Nanobody substitutions against an FHA domain-containing protein from Microcoleaceae

Target sequence: MSSGFGSDPIFQARLTPDNAKLLVRNSSSANQKFPLSQIRAIIGRSDAPMSIADIDLTECKIDNKSAISRRHAVIEWVEGKLQIIDLDSTNGTFVNGKQLLTTAPRQPSSPEILKSGDIIKLGNIELEVIADG

Starting nanobody: QVQLVESGGGLVQAGGSLRLSCAASGFDIKYAYIHWYRQAPGKEREWVAAIILQGGKTHYADSVKGRFTISRDNAKNTVYLQMNSLKPEDTAVYYCNVEDFGNIRLVKEYWGQGTQVTVSS

Predicted starting complex, target first:
């Protein structure tokens, strides 16, 4: 394969803070979008004043139930890449069906790099990573 | 060494304005949730306002909505509480409180020393 980069006809939009969003796939809030324009955002269920989430899934319920921890996960930009970390949530964080794991009890998970199209599950709520410019 | 230093309190007549500052050192406020609390003599400490990570959404107690505005200046590592239309009921010591998510493996909470606000009728 000796063709240069100039011969590749299609480039997909990569995730940037300007175009990246989380799309709610299920629950009472399906189709809601959350911009990922902040360097770091806490995903969870707000219970002010005790807890307040940047990406607030309080209204995302299935059968009037929520399985989202107050501080469930953090999503952040590091060196131009989007990553997610579970904050020792009660019901876990999954990316494309794979649970984010901790090395010790009550510790955050290792970070998981996200790309467009990834499905994040926080408890029973599914979010899709999208590039929506 | 982590410090939170509130300033800007004082005596003001009802209907007046004050701007409180909370200057942080030893950590970066852009990764922090920041709250203002107040405590009047003989009363329990009550929550007033919050601003979430890095220029995020603001939240207010019902008693101050429309009169108080929380803001942050990440470059100066400082949080502000603009207090307008002050009432005698706003008389209290005001405290800055920070939840620092700079190290997500060890979230730390800090309190400032407080600044007195006195609103005369």
């Amino acid at each position: 394969m000796s063709s240069g980069f100039g011969s590749d006809p299609i480039f997909q939009a990569r995730l940037t803070p300007d175009n990246a969003k989380l799309l709610v796939r299920n629950s009472s809030s399906a189709n809601q979008k959350f911009p990922l324009s902040q360097i770091r955002a806490i995903i969870g269920r707000s219970d002010a004043p005790m807890s307040i989430a940047d990406i607030d899934l309080t209204e995302c319920k299935i059968d009037n139930k929520s399985a989202i921890s107050r501080r469930h996960a953090v999503i952040e930009w590091v060196e131009g890449k989007l990553q997610i970390i579970d904050l020792d949530s009660t019901n876990g964080t999954f990316v494309n069906g794979k649970q984010l794991l901790t090395t010790a009890p009550r510790q955050p998970s290792s970070p998981e790099i996200l790309k467009s199209g990834d499905i994040i599950k926080l408890g029973n709520i599914e979010l899709e990573v999208i590039a929506d410019g | 060494q982590v410090q939170l230093v509130e300033s800007g309190g004082g005596l003001v007549q009802a209907g007046g304005s004050l701007r409180l500052s909370c200057a942080a050192s030893g950590f970066d406020i852009k990764y922090a949730y920041i709250h203002w609390y107040r405590q009047a003599p003989g009363k329990e400490r009550e929550w007033v306002a919050a601003i979430i990570l890095q220029g995020g959404k603001t939240h207010y107690a019902d008693s101050v909505k429309g009169r108080f505005t929380i803001s942050r200046d990440n470059a100066k590592n400082t949080v502000y509480l603009q207090m307008n239309s002050l009432k005698p009921e706003d008389t209290a010591v005001y405290y800055c409180n920070v939840e620092d998510f700079g190290n997500i493996r060890l979230v730390k909470e800090y309190w400032g020393q407080g600044t007195q606000v006195t609103v005369s009728s």

The site on this FHA domain-containing protein combines strand residues, including R40, I42, V74 and I85, with loop residues, including P49, I52, D54, R71, L87 and P108. Numbering runs sequentially along each chain, without an antibody scheme. Every structure and binding effect described here is computed rather than measured. Each mutant is compared with its parent, the best design up to that point.

1. Is F101G an upgrade? No, a predicted downgrade. In CDR3, F101 packs against the target's I42 and R71 while its backbone hydrogen-bonds to R40. The glycine mutant has no reliable pose, suggesting that this patch needs a substantial side chain.

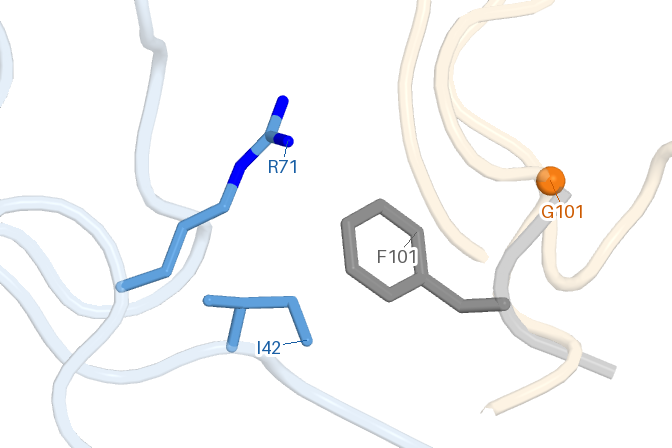
F101G laid onto the parent's pose near target I42 and R71, with the old side chain gray, the new orange and target residues blue. Only one of the repeated predictions is pictured each time, with dashes for its possible hydrogen bonds; the text counts only contacts that most of the models share.

2. Is predicted binding preserved, improved or reduced following H59M with R105I? Reduced. H59 in CDR2 rests against target I52, and R105 in CDR3 hydrogen-bonds to the backbone of target P108 and S109. Isoleucine cannot make those side-chain bonds, but the mutant's placement is uncertain and either substitution could be responsible.

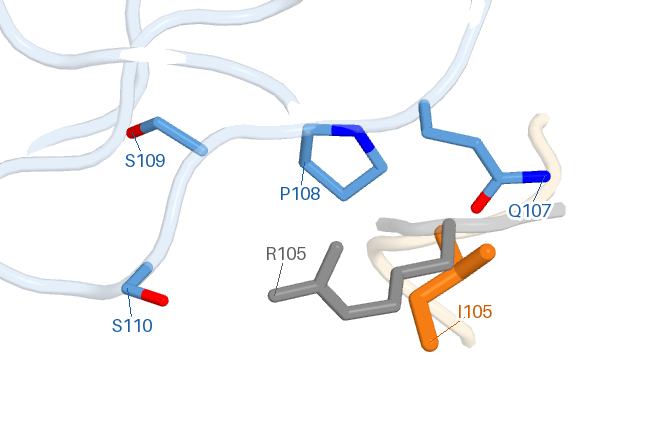
R105I beside target Q107, P108, S109 and S110.

3. True or false: with Y33D and I52N, the nanobody is predicted to bind less well than its parent. True. Y33 in CDR1 packs against target I42, I52 and D54 and hydrogen-bonds to the last two, both of which the binder's own I52 in CDR2 also touches. No dependable pose emerges. Lost hydrophobic surface and a new acid near target D54 are both plausible causes.

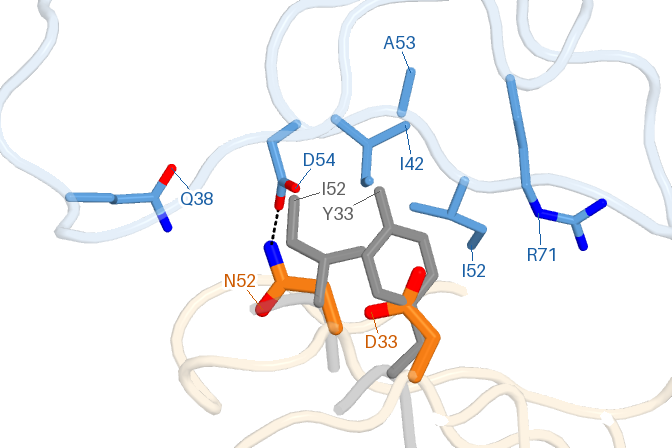
Y33D and I52N near target I42, I52 and D54.

4. How does Y33N alone fare in the prediction? It fares worse, again without a trustworthy pose. Asparagine is neutral but much shorter than tyrosine, so this parent seems to depend on the ring's reach toward target I42 and D54.

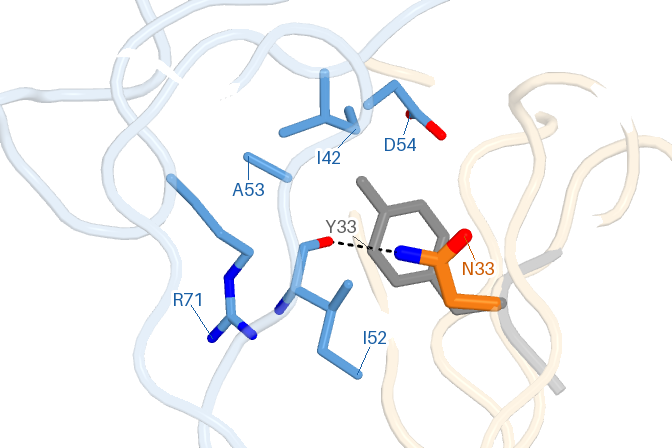
Y33N near target I42, I52 and D54.

5. What would you expect Y31F with Q54G to do to binding? Probably strengthen it. In CDR1, Y31 only grazes target I39 and R40, whereas F31, lacking the hydroxyl, settles against R40. In CDR2, a faint contact between Q54 and target Q38 gives way to a glycine with no steady partner. Their separate contributions are unknown, and both enter the parent.

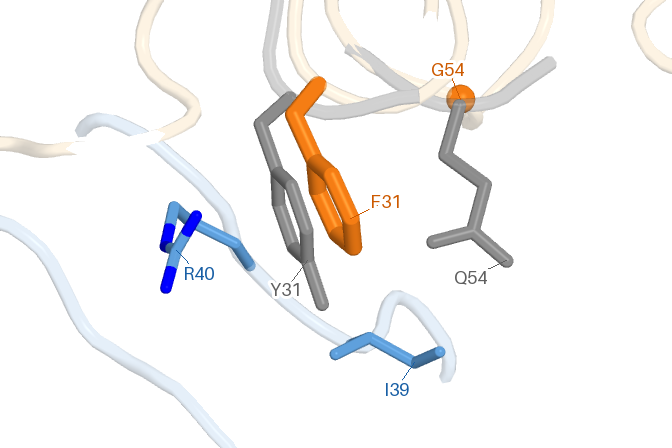
Q54G and Y31F, with target I39 and R40.

6. What is the expected affinity change for F101W? An increase. Tryptophan keeps the backbone bond to target R40 and the packing on I42 and R71, and also reaches V74 and L87. The larger ring apparently covers more of this hydrophobic patch, and W101 is carried forward.

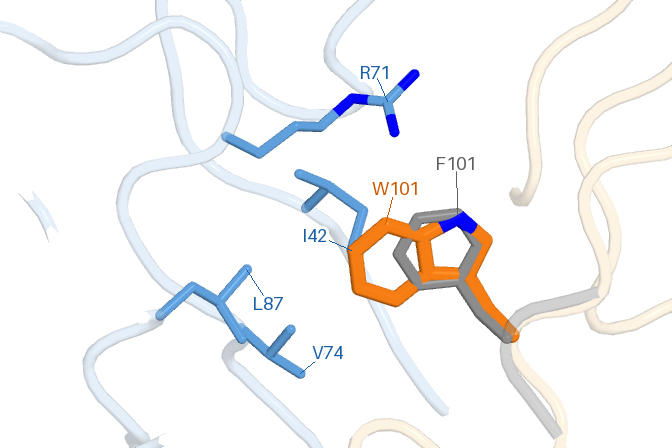
F101W among target I42, R71, V74 and L87.

7. Is R105V an upgrade? No, a predicted downgrade. Valine still touches target P108, and binder I104 now does too, but the hydrogen bonds to the backbone of P108 and S109 disappear. Nonpolar packing seems a poor replacement for arginine's long reach and hydrogen-bond donors.

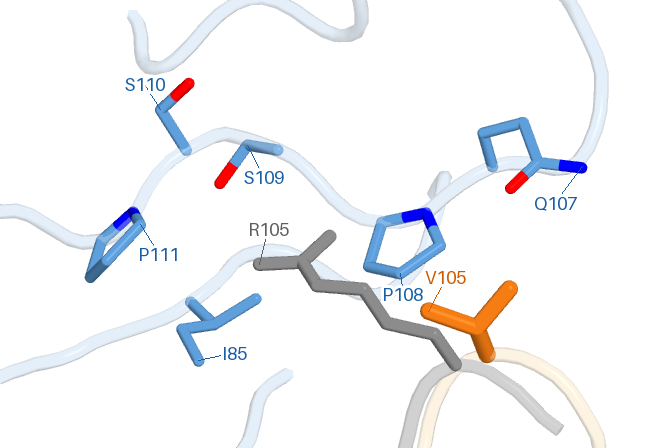
R105V beside the target stretch from Q107 to P111, with I85.

8. Is modelled binding preserved, improved or reduced following A50M with G102D? Greatly reduced. A50 in CDR2 just brushes target I52, as G102 in CDR3 does target R40. The mutant cannot be placed with confidence. Either larger residue might crowd the interface, though those light contacts do not settle the cause.

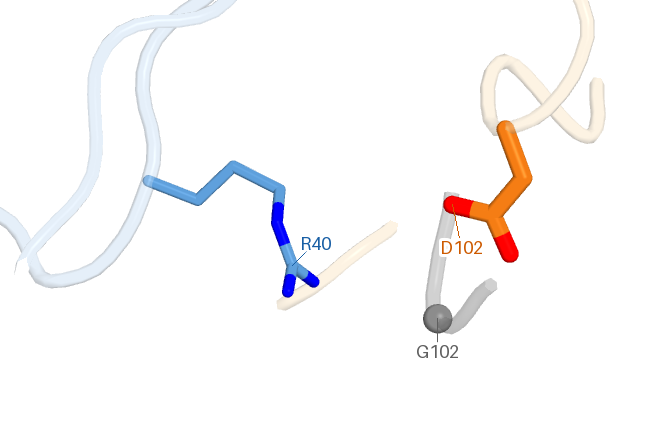
G102D laid onto the parent's pose beside target R40.

9. True or false: with I52T, the nanobody is predicted to bind less well than its parent. False; it is expected to bind better. Threonine retains the packing against target I52 and D54 and adds a hydrogen bond to D54. A branched side chain with a hydroxyl appears well suited to this half-greasy, half-acidic spot. T52 joins the parent.

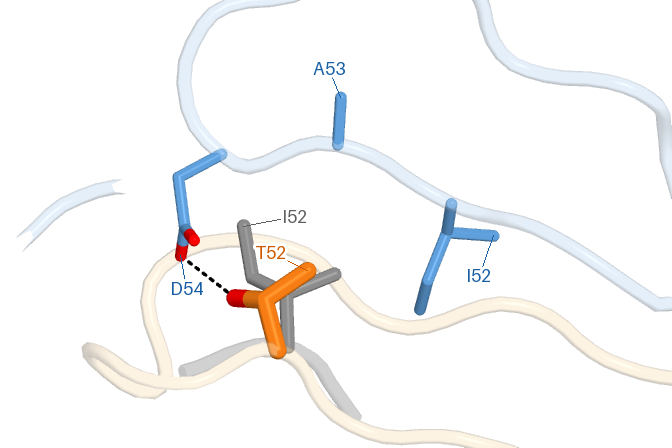
Binder I52T against target I52, A53 and D54.

10. How does W101F with R105G fare in the prediction? Far worse. Phenylalanine gives up target V74 and L87, while glycine loses the bonds to P108 and S109 and only skims that loop. Binder I104 also leaves target I85, although L53 gains I42. Both substitutions remove contacts that earlier mutants suggest are useful.

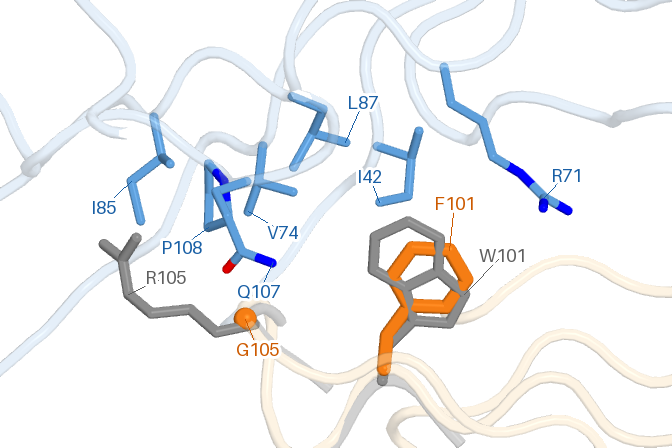
W101F and R105G, with target residues including V74, L87 and P108.

11. What would you expect F31R with K57Q to do to binding? Probably weaken it. F31 lies against target I39 and R40, but arginine finds no stable contact, perhaps because R40 shares its charge. In CDR2, lysine and glutamine at 57 both merely graze the target around D54. The clearer loss is at 31, though it is not tested alone.

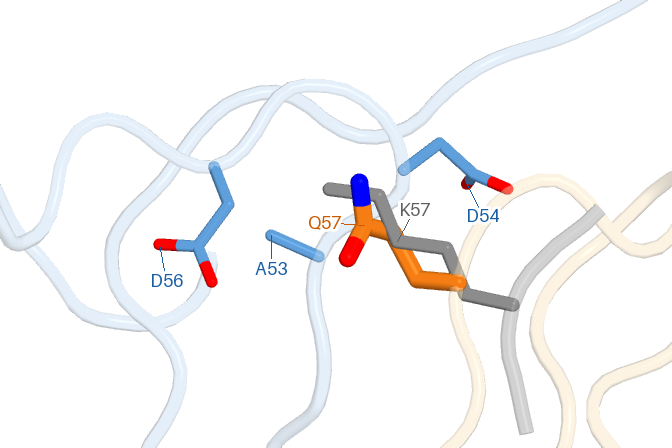
K57Q near target A53, D54 and D56.

12. What is the expected affinity change for L53K with G54T? A large decrease. L53 in CDR2 packs against target R40 and bonds through its backbone to D54, with binder G54 lightly touching Q38 and D54. The mutant has no convincing pose. Lysine may be repelled by R40, or threonine may restrict a loop shape that glycine allows.

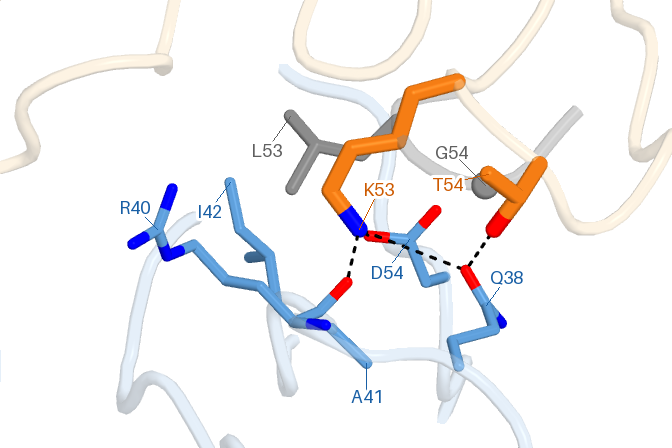
L53K and G54T near target Q38, R40 and D54.

13. Is F31Q with K57Y an upgrade? No, a large predicted downgrade. Y57 gains packing on target D54, and binder L53 on I42. However, Q31 keeps only a trace of phenylalanine's contact with target I39 and R40, and binder G102 loses a backbone bond to R40. This is consistent with position 31 preferring a hydrophobic ring, although tyrosine may share the blame.

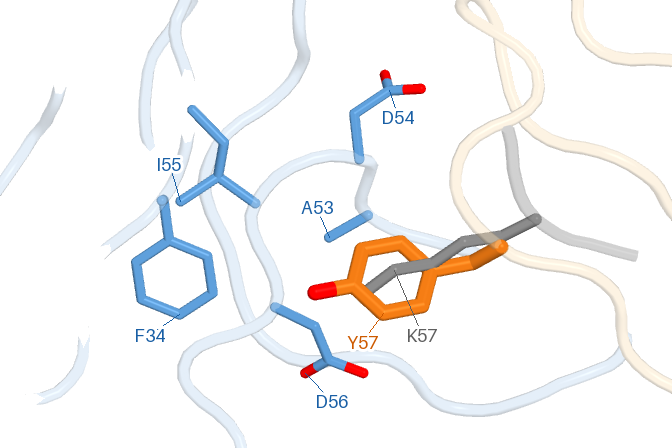
K57Y near target A53, D54 and D56.

14. Is predicted binding preserved, improved or reduced following L53W? Reduced. Tryptophan packs against target R40, A41 and I42 and hydrogen-bonds to the R40 backbone, but the binder's backbone bond from 53 to target D54 is gone. The bulky ring may shift CDR2, and its extra contacts do not pay off.

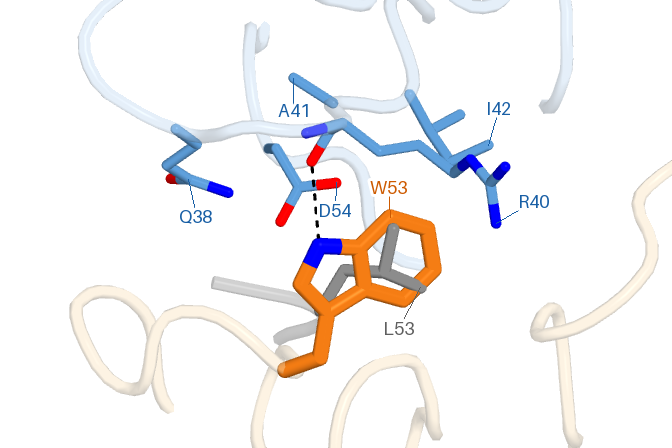
L53W beside target R40, A41, I42 and D54.

15. True or false: with Y33N and G56L, the nanobody is predicted to bind less well than its parent. False; the prediction improves, and both are kept. N33 retains only packing on target I52, but L56 in CDR2, replacing a glycine with no steady contact, packs on target Q38 and D54 and bonds to D54 through its backbone. Binder H35, T52 and L53 gain target P49, A53 and I42 respectively, while F31 leaves I39 and the backbone bonds from L53 and G102 lapse. Since Y33N lost in an earlier parent, a reorganized CDR2 may be what makes the tyrosine dispensable.

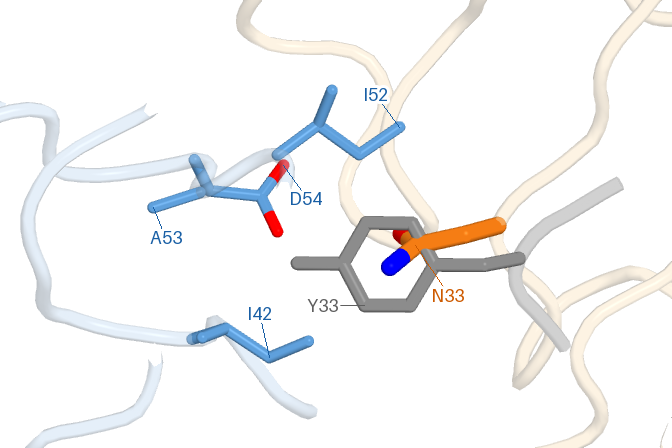
Y33N near target I42, I52, A53 and D54.

16. How does I51S fare in the prediction? It fares worse. Both residues at this CDR2 position scarcely touch target I52, and binder F31 even regains I39, so the contacts do not explain the loss. Isoleucine may support the loop from within the nanobody.

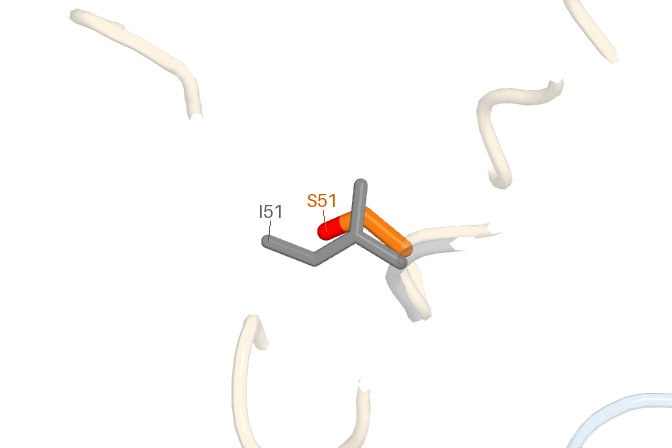
I51S, with no target residue close enough to draw.

17. What would you expect H35Y with K57Q to do to binding? Probably strengthen it. In CDR1, tyrosine extends histidine's contact with target P49 to I52. Q57 trades a salt bridge with target D56 for packing there and a hydrogen bond to the D54 backbone, and binder G102 recovers its bond to R40. Both are carried forward, though neither earns sole credit and K57Q also appeared in a losing pair.

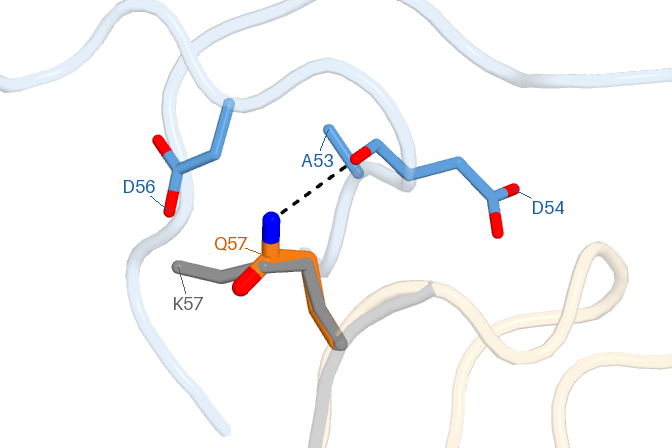
K57Q beside target A53, D54 and D56.

18. What is the expected affinity change for L53T with G54Y? A decrease. T53 bonds to target D54 but abandons leucine's packing on R40 and I42, and Y54 swaps glycine's backbone bond to D54 for contact with Q38. Binder L56 and Q57 also lose their bonds to D54, and W101 leaves V74. The pair seems to disturb the loop's overall fit.

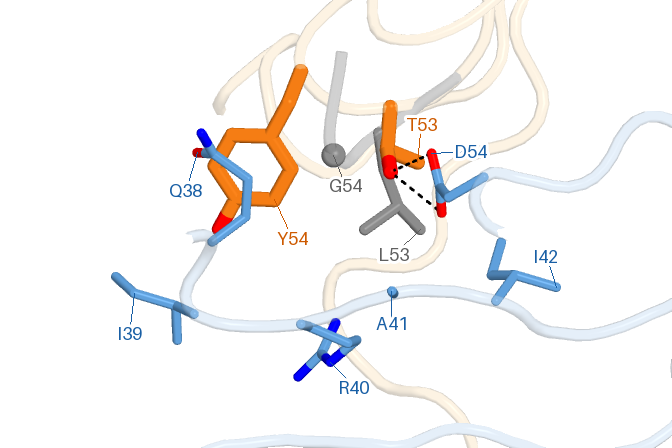
L53T and G54Y near target Q38, R40, I42 and D54.

The best design is mutant 17, predicted to be far better than the start and to have a confidently modelled interface. It carries Y31F, Y33N, H35Y, I52T, Q54G, G56L, K57Q and F101W.

Final sequence: QVQLVESGGGLVQAGGSLRLSCAASGFDIKFANIYWYRQAPGKEREWVAAITLGGLQTHYADSVKGRFTISRDNAKNTVYLQMNSLKPEDTAVYYCNVEDWGNIRLVKEYWGQGTQVTVSS

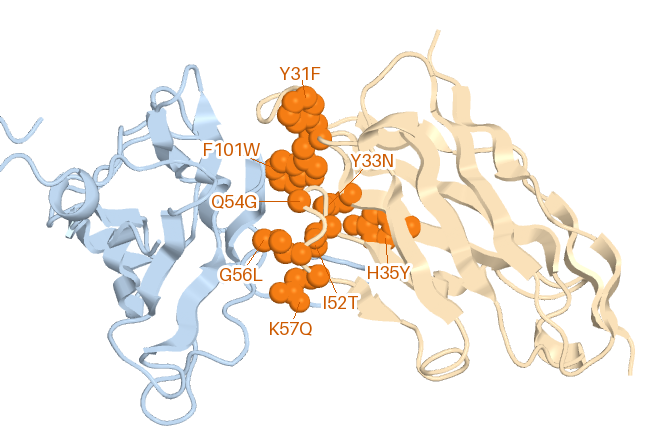
The final complex, with the target pale blue, the binder pale orange and side chains that differ from the start as orange spheres.

The predictions favor a large aromatic at binder 101 to cover target I42, R71, V74 and L87, and arginine at 105 to reach the backbone of P108 and S109. Target R40 is best flanked by hydrophobic F31, L53 and I104. Target D54 suits a hydroxyl at binder 52 and a CDR2 that offers backbone bonds from G54, G55 and L56, supported by Q57. Binder Y35 and framework W47 cover target P49, while E99 pairs with R71, though W47 and E99 are never varied.

The predictions argue against shrinking binder 101 or 105, replacing I51 with serine, or putting tryptophan at 53. Paired mutants also caution against polar or positive residues at 31 and 53, and against enlarging G54, A50 or G102. Removing Y33 is favored only alongside L56 in the remodelled CDR2.